# Designing an antibody Fv against a Sphingomonas PepSY domain protein

The target is a PepSY domain-containing protein from an unclassified Sphingomonas, and the sequence used may be just one domain of it. The site spans a helix and the neighbouring strand.

Target: MKTLALIATGLMIAPAPARADQPGQDWISIGQAERVLHREGYRLIEIEPEDDHWEGEATRHGRTWDFRMSPKTGRIIAMEPDTD

Starting Fv: VH: DVQLQESGPSLVKPSQTLSLTCSVTGDSVTDDWWSWIRKFPGNRLEYMGYVDVDGDAYYNPSLKSRISITRDTSKNQYYLDLNSVTTEDTATYYCANFSGEYWGQGTLVTVSA VL: DIVLTQSPATLSVTPGNSVSLSCRASQSVNALLHWYQQKSHESPRLLIKYASFLESGIPSRFRGRGRGTRFRLSINSVETEDFGMYFCQQTFGDNSTFGGGTKLEIK

Here is the predicted structure of the unmutated complex.
């Protein structure tokens, strides 16, 4: 229910929402995320912030992998071959 | 805190090999990918190549016949060798990690007879 | 090689005003485009990776956008420490390349 309680006051100073194209303030940086992947031998080729994880694609030895990464620690949650 | 430092000669004669060392502190040279980049007079940057965590090197095709990037894990260093240099190789040479987060201070190398 | 063309070559601005710098790729690089600042006698400083993600410690007045062949770096309310050279870099191709740079200077 999108308009209910918040509209009743009309005037609310809320923190600016995180931009859709930026990670949360307490997330690791994209450079840190890339370095985690490099340490494991993956070359990052695409990354997006999702609600609760980094999501993207990486390559290793000519093969493409789909990954998910923890936003605050950089732990690789999933690394699966891209099978179409 | 990762730090990189280039070292090597500041003057090399044409036809010789330019050899540079990058000393890495605050991280292991086996735990990242490491690049060489150079800046020519006139502010043009050229990516030269990198070495990955497996020790495999990847080179700019325009340099591939003359370039070698290697590492020494016991000294925590990686190296640039550029063979058969000409005056056109005069540039400031930088070591950096692949992601571009950490850069050395740069070292000017002049190729002159 | 993928050619990156930066424009303008020089951009003069009074501090407090906003600017936008252009980087155009000769073929699509998806979002694998990164922005650096380099001041005189300093090493390059990474500002933005993957077109739009600010690196740690970079002020929020910097903003990147684009995908494919057209990219922009915006600086809202330019400050005196922002003057210097700006370079784009692509890492999509087998060989990474840099643009020719834009010099941001005081008007």
């Amino acid at each position: 229910m999108k308009t209910l309680a918040l509209i009743a006051t009309g005037l609310m100073i809320a923190p600016a929402p995180a931009r859709a194209d930026q990670p949360g303030q307490d997330w690791i940086s994209i450079g840190q995320a890339e370095r985690v992947l490099h340490r494991e031998g993956y070359r990052l080729i695409e990354i997006e912030p999702e609600d609760d994880h980094w999501e993207g694609e990486a390559t290793r030895h000519g093969r493409t992998w789909d990954f998910r990464m923890s936003p605050k620690t950089g732990r690789i949650i999933a690394m699966e071959p891209d099978t179409d | 805190d990762v730090q990189l430092q280039e070292s090597g000669p500041s003057l090399v004669k044409p036809s010789q090999t330019l050899s540079l060392t990058c000393s890495v502190t605050g991280d292991s040279v086996t735990d990242d990918w490491w690049s060489w980049i150079r800046k020519f007079p006139g502010n043009r940057l050229e990516y030269m190549g990198y070495v990955d965590v497996d020790g495999d090197a990847y080179y700019n095709p325009s340099l591939k016949s003359r370039i070698s990037i290697t590492r020494d894990t016991s000294k925590n260093q990686y190296y640039l060798d550029l063979n058969s240099v000409t005056t056109e190789d005069t540039a400031t040479y930088y070591c950096a990690n692949f992601s571009g987060e950490y850069w050395g201070q740069g070292t000017l190398v002049t190729v002159s007879a | 090689d993928i050619v990156l063309t930066q424009s303008p070559a020089t951009l003069s601005v009074t501090p407090g005003n906003s600017v936008s710098l252009s980087c155009r790729a000769s073929q699509s690089v998806n979002a694998l485009l990164h922005w650096y600042q380099q001041k005189s006698h300093e090493s390059p400083r990474l500002l933005i990776k993957y077109a739009s993600f600010l690196e740690s410690g970079i002020p929020s007045r910097f903003r990147g956008r684009g995908r494919g062949t057209r990219f922009r770096l915006s600086i809202n309310s330019v400050e005196t420490e922002d003057f210097g050279m700006y370079f784009c870099q692509q890492t999509f191709g087998d060989n990474s390349t840099f643009g020719g740079g834009t010099k941001l200077e005081i008007k």

The helix presents I30, E34, R35, H38 and R39, and the strand runs from R43 to I47. Binder residues are labelled HC (heavy chain) or LC (light chain), and unlabelled residues belong to the target. Numbering is sequential along each chain rather than by an antibody scheme.

All structures and binding effects here are computed predictions, not measurements. Each trial mutates the parent, the best design so far, and is compared with it.

## Trial 1: HC W33->F + LC L54->R

HC W33 in CDR-H1 packs against H38, Y42 and R43 and hydrogen-bonds to the H38 backbone. LC L54 in CDR-L2 has no steady contact.

The pair is predicted to be neutral, and the parent stays. HC F33 gives up the hydrogen bond but adds packing on G41, while LC R54 reaches Q22. The gains and losses may cancel.

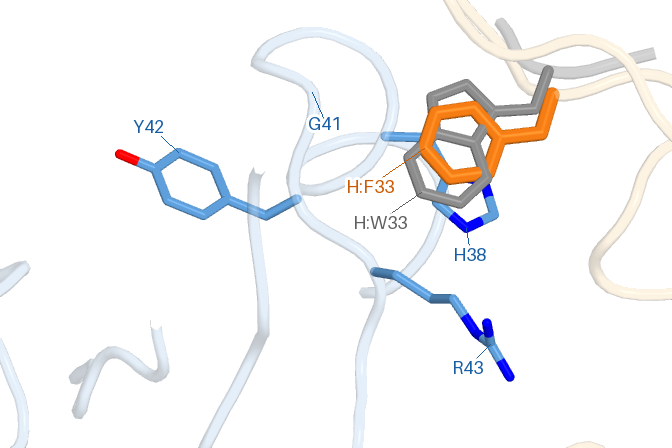
HC W33->F beside target H38, G41, Y42 and R43, with the old side chain gray, the new one orange and target residues blue. Only one of the repeated predictions is pictured each time, with dashes for its possible hydrogen bonds; the discussion ignores those that don't recur across predictions.

## Trial 2: LC F92->I

LC F92 sits in CDR-L3 and makes no lasting contact with the target.

Predicted binding is stronger, and this design becomes the parent. LC I92 has no steady contact either, but R43 gains a hydrogen bond from HC Y50 and a salt bridge from LC D94. The effect is probably indirect: the smaller, branched side chain may let the loop settle around R43.

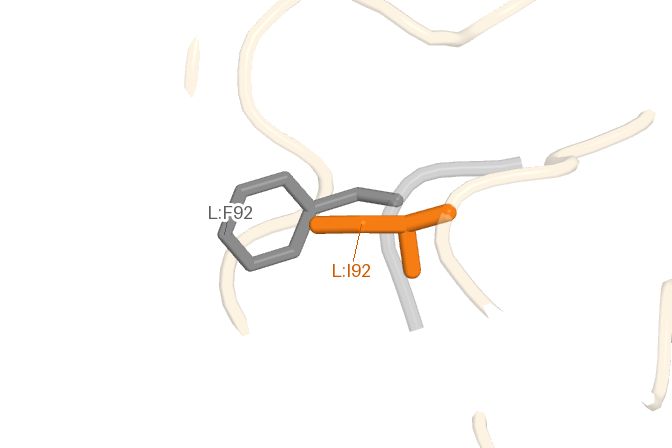
LC F92->I, with no target residue close enough to be drawn.

## Trial 3: HC Y50->N + HC V53->G

Both positions lie in CDR-H2, where HC Y50 hydrogen-bonds to R43 and HC V53 packs against R39.

The variant scores far below the parent. Neither replacement keeps a steady contact. Shorter side chains likely leave both arginines less supported, and glycine may loosen the loop, though the two effects cannot be separated.

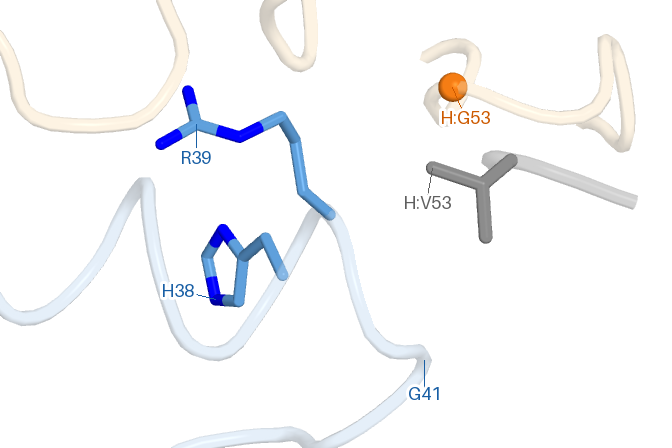
HC V53->G near target H38, R39 and G41.

## Trial 4: HC S99->I

HC S99 in CDR-H3 hydrogen-bonds to E34 on the helix.

The mutation is predicted to be deleterious. Isoleucine packs against G31, E34 and R35 but cannot donate a side-chain hydrogen bond, and LC Y50 loses its bond to the L44 backbone. Nonpolar bulk seems a poor substitute for a small hydroxyl beside this carboxylate.

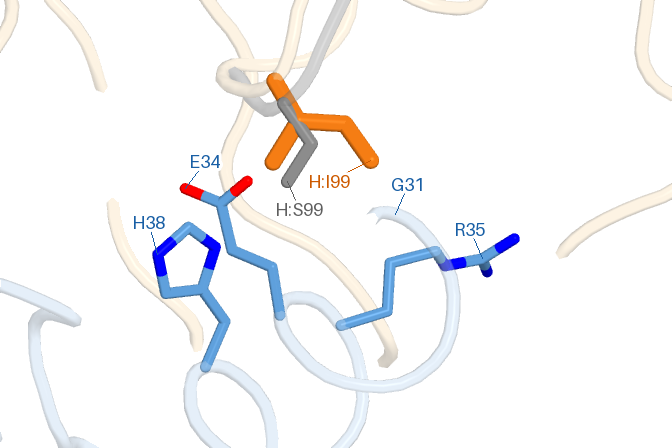
HC S99->I with target G31, E34, R35 and H38.

## Trial 5: HC S99->D + LC Y50->A + LC D94->E

HC S99 bonds to E34, and LC D94 in CDR-L3 pairs with R43. LC Y50 in CDR-L2 packs on I30, E34, L44 and I47 and hydrogen-bonds to E34 and the L44 backbone.

Predicted binding is weaker. HC D99 forms a salt bridge with R35 but places negative charge next to E34. LC A50 only grazes I30, and LC E94 loses the salt bridge. Any of the three could contribute.

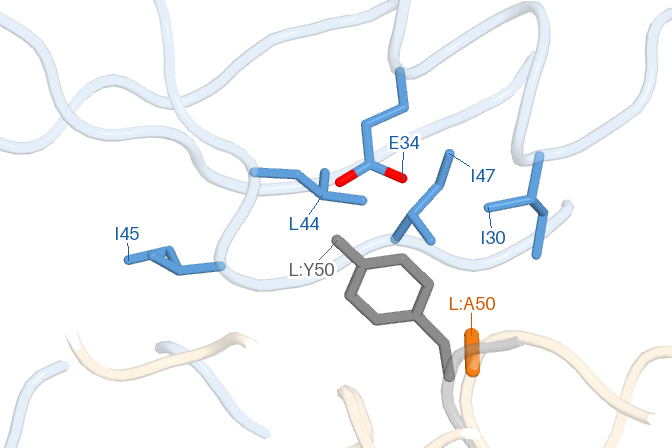
LC Y50->A with target I30, E34, L44, I45 and I47.

## Trial 6: HC W33->F + LC G93->T

HC W33 still lies against H38, Y42 and R43, bonded to the H38 backbone. LC G93 in CDR-L3 only brushes R43.

This pair scores above the parent and replaces it. HC F33 again adds G41 to its packing, HC D32 gains a hydrogen bond to H38, and HC D54 pairs with R60. LC T93 hardly touches R43, but the LC I92 backbone now bonds to it. The heavy-chain gains also appeared in trial 1, so threonine may help by steadying CDR-L3, although it is never tested alone.

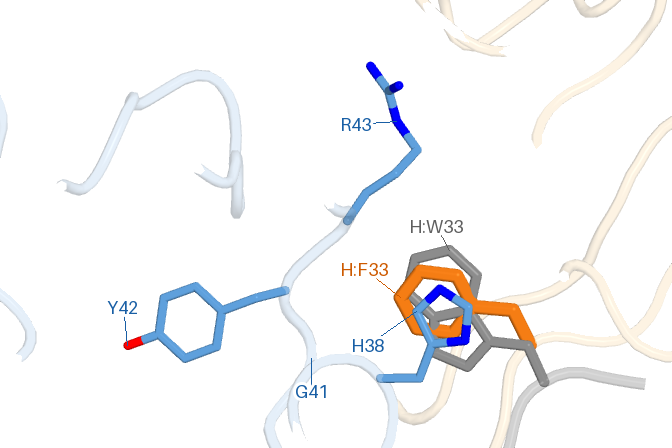
HC W33->F against target H38, G41, Y42 and R43.

## Trial 7: HC D31->Y + LC E55->F + LC I92->Y

HC D31 in CDR-H1 rests on R39, LC E55 in CDR-L2 has no steady contact, and LC I92 bonds to R43 through its backbone.

The set is predicted to be neutral, so it is not kept. HC Y31 still rests on R39, LC F55 finds no partner, and LC Y92 keeps the backbone bond while adding packing on I45. The added rings appear to be tolerated without offering much.

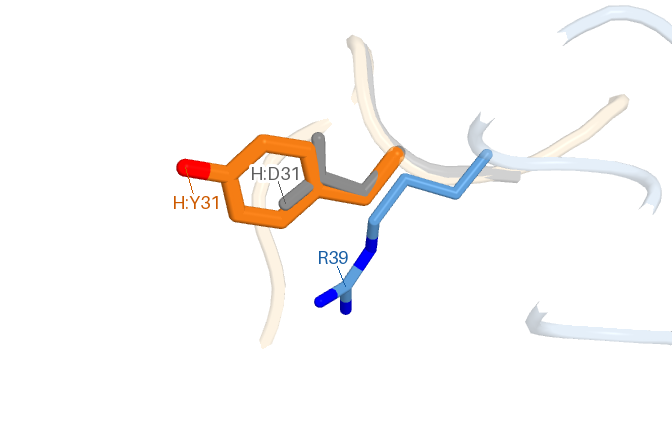
HC D31->Y beside target R39.

## Trial 8: HC D54->E + HC F98->Y + LC L32->N

HC D54 in CDR-H2 pairs with R60 and hydrogen-bonds to H61. HC F98 in CDR-H3 packs on H38 and R43, and LC L32 in CDR-L1 packs on I45.

The variant is superior by the score, and all three mutations are carried forward. HC E54 and HC Y98 keep their predecessors' contacts. LC N32 trades packing for a hydrogen bond to the I45 backbone, and LC Y50 bonds to the L44 backbone. Satisfying the strand's exposed backbone groups is a plausible reason, but no mutation is isolated.

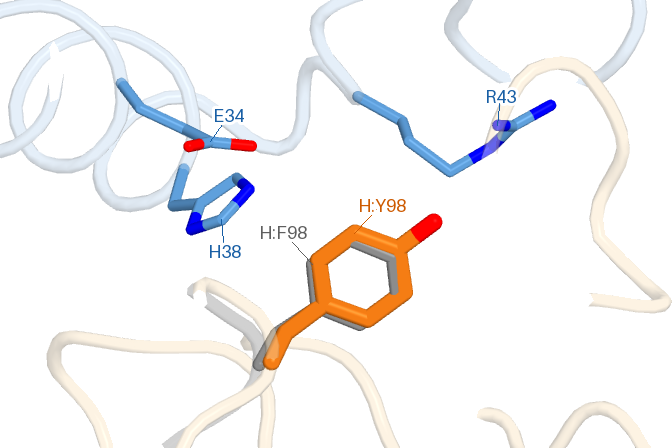
HC F98->Y with target E34, H38 and R43.

## Trial 9: HC S99->Y + LC N30->G

HC S99 holds its hydrogen bond to E34, while LC N30 in CDR-L1 only skims E46.

Predicted binding is much weaker. HC Y99 packs on E34, H38 and L44 and bonds to H38 and the L44 backbone, while LC G30 has no steady contact. However, LC F53 comes away from P23, P49 and W54, and HC E101 ends up near the like-charged E34. The large ring may shift the Fv, so that local gains cost contacts elsewhere; the glycine may also matter.

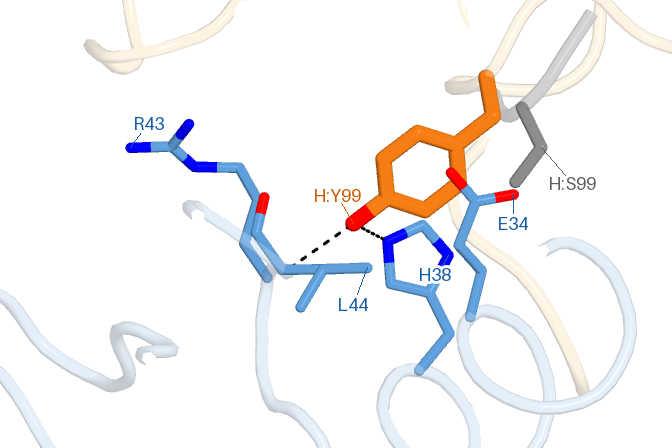
HC S99->Y among target E34, H38, R43 and L44.

## Trial 10: HC E54->H + LC I92->M + LC D94->Q

HC E54 engages R60 and H61, LC I92 makes a backbone bond to R43, and LC D94 forms a salt bridge with R43.

The design is inferior by the score. LC M92 keeps the backbone bond and adds packing on I45, but HC H54 and LC Q94 barely reach the target. Losing both acid–arginine pairs is the likeliest cause.

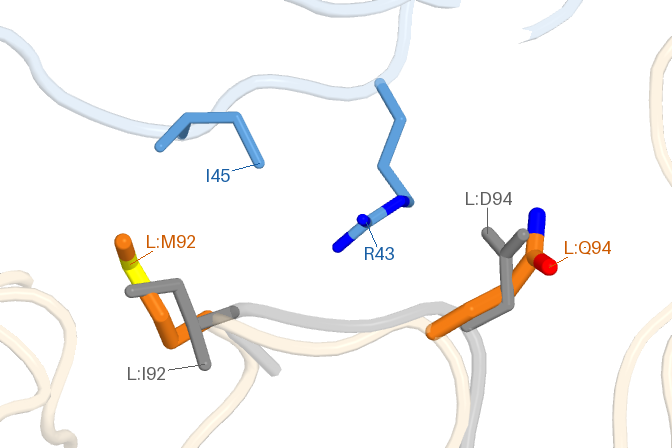
LC I92->M + LC D94->Q near target R43 and I45.

## Trial 11: HC E101->D

HC E101 in CDR-H3 makes only glancing contact with G31.

The score is essentially unchanged, and the parent stays. HC D101 forms a salt bridge with R35 while HC D32 loses its own, so the arginine appears simply to swap partners.

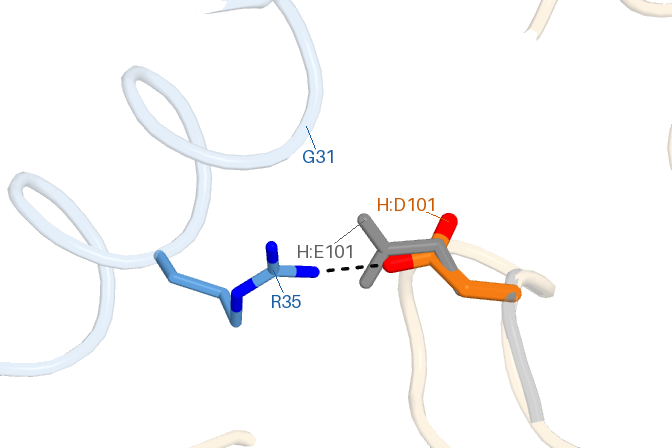
HC E101->D with target G31 and R35.

## Trial 12: HC E54->D + LC N32->F + LC I92->H

HC E54 contacts R60 and H61, LC N32 bonds to the I45 backbone, and the LC I92 backbone bonds to R43.

Together these are predicted to be strongly deleterious. HC D54 keeps both contacts, LC F32 packs along L44 to E46, and LC H92 adds packing and a hydrogen bond at I45. Meanwhile LC K49 loses its salt bridge with E34, and LC Y50 loses its hold on I47 and the L44 backbone. Two rings against the strand may push CDR-L2 out of position.

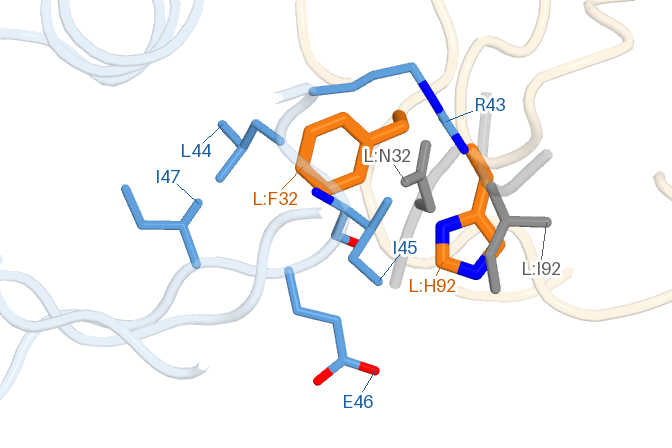
LC N32->F + LC I92->H along target R43, L44, I45, E46 and I47.

## Trial 13: HC D31->Q

In this parent, HC D31 both packs against R39 and forms a salt bridge with it.

The variant scores level with the parent and is not adopted. Glutamine keeps the packing without the charge pair. Together with trial 7, this suggests that the position does not need an acid.

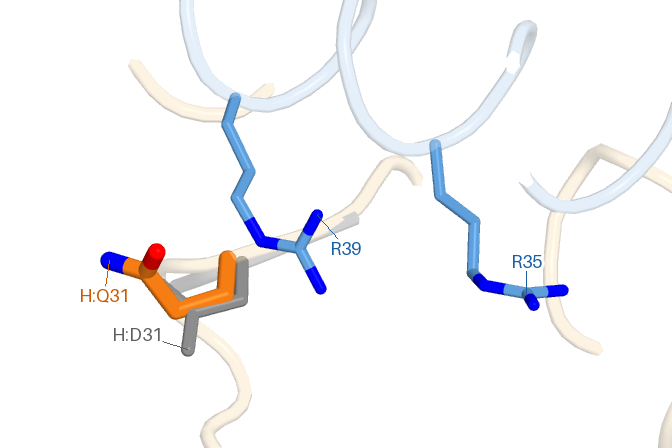
HC D31->Q near target R35 and R39.

## Trial 14: HC F33->Y + HC Y50->I + LC F53->K

HC F33 packs on H38 and G41 to R43, and HC Y50 now only brushes R43. LC F53 in CDR-L2 covers P23, I30, P49 and W54.

The result falls far below the parent's score. HC Y33 bonds to the G41 and Y42 backbone but packs only on H38, HC I50 has no steady contact, and HC E54 loses R60 and H61. LC K53 pairs with E48 and still touches I30, yet leaves the rest of the nonpolar patch. The new polar contacts probably cannot repay these losses.

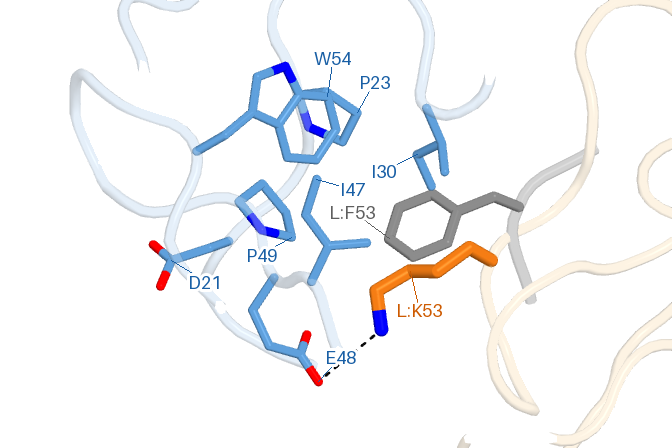
LC F53->K with target D21, P23, I30, I47, E48, P49 and W54.

## Trial 15: HC Y98->R

The HC Y98 ring packs against H38 and R43.

Predicted binding weakens. Arginine loses that packing and puts positive charge beside R43, and HC S99 no longer hydrogen-bonds to E34. Repulsion and the missing ring probably both contribute.

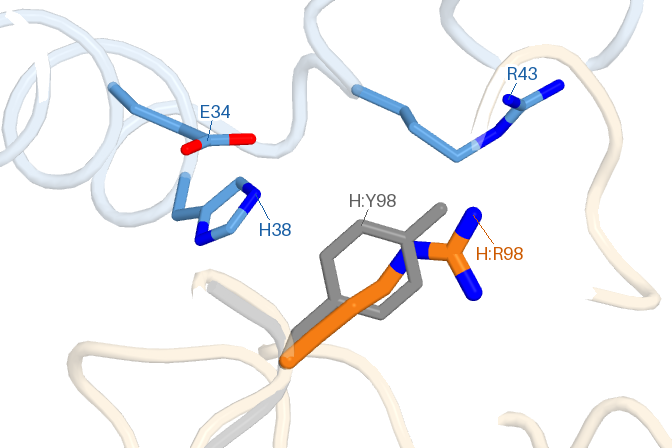
HC Y98->R beside target E34, H38 and R43.

## Trial 16: HC D32->N + HC Y50->N

HC D32 in CDR-H1 pairs with R35 and hydrogen-bonds to H38, while HC Y50 lightly touches R43.

This pair scores below the parent. HC N32 only grazes R35 and H38, HC N50 has no steady contact, and the LC I92 backbone bond to R43 disappears. The lost charge may matter, but so may HC Y50, since every variant that replaces it scores lower.

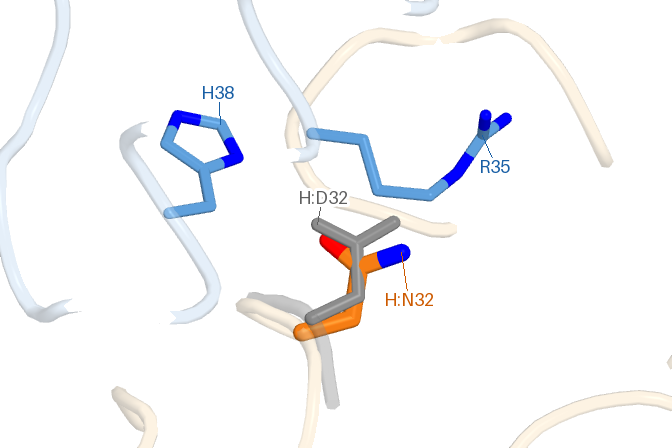
HC D32->N with target R35 and H38.

## The final design

The best design comes from trial 8 and carries HC W33->F + HC D54->E + HC F98->Y + LC L32->N + LC F92->I + LC G93->T. It scores far above the starting Fv, and its modelled interface is confident.

Final Fv: VH: DVQLQESGPSLVKPSQTLSLTCSVTGDSVTDDFWSWIRKFPGNRLEYMGYVDVEGDAYYNPSLKSRISITRDTSKNQYYLDLNSVTTEDTATYYCANYSGEYWGQGTLVTVSA VL: DIVLTQSPATLSVTPGNSVSLSCRASQSVNANLHWYQQKSHESPRLLIKYASFLESGIPSRFRGRGRGTRFRLSINSVETEDFGMYFCQQTITDNSTFGGGTKLEIK

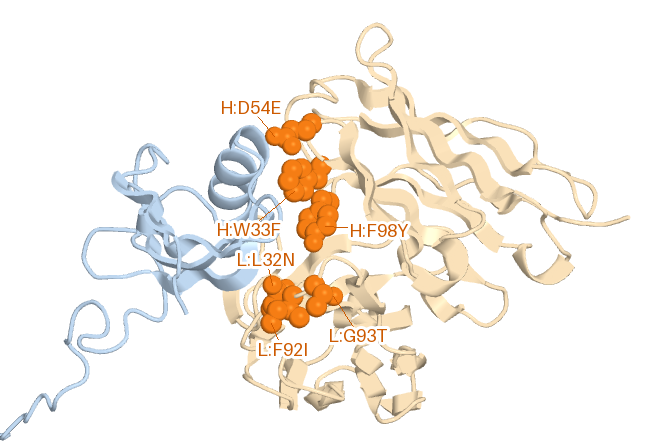
The whole final complex, with the target pale blue, the binder pale orange and side chains that differ from the start as orange spheres.

## What this target wants from a binder

The predictions favor acids facing the target's arginines: HC D32 at R35, HC E54 at R60 and LC D94 at R43. The pair between HC D31 and R39 appears dispensable. E34 is best met by the small hydroxyl of HC S99, alongside LC K49 and LC Y50.

Aromatic rings carry much of the modelled packing, with HC F33 and HC Y98 against H38 and R43, LC Y50 on I30, L44 and I47, and LC F53 on the patch around P49 and W54. Along the strand, the favored design uses hydrogen bonds, from LC N32 to the I45 backbone and from the CDR-L3 backbone to R43, with isoleucine at LC 92. Most of these preferences come from combined mutations, so individual contributions remain uncertain.

The predictions disfavor bulk or negative charge at HC 99, positive charge at HC 98, large rings at LC 32 and LC 92 together, and sets that remove HC Y50, HC V53, LC Y50 or LC F53. New contacts at a mutated position are a poor guide when established ones are lost elsewhere.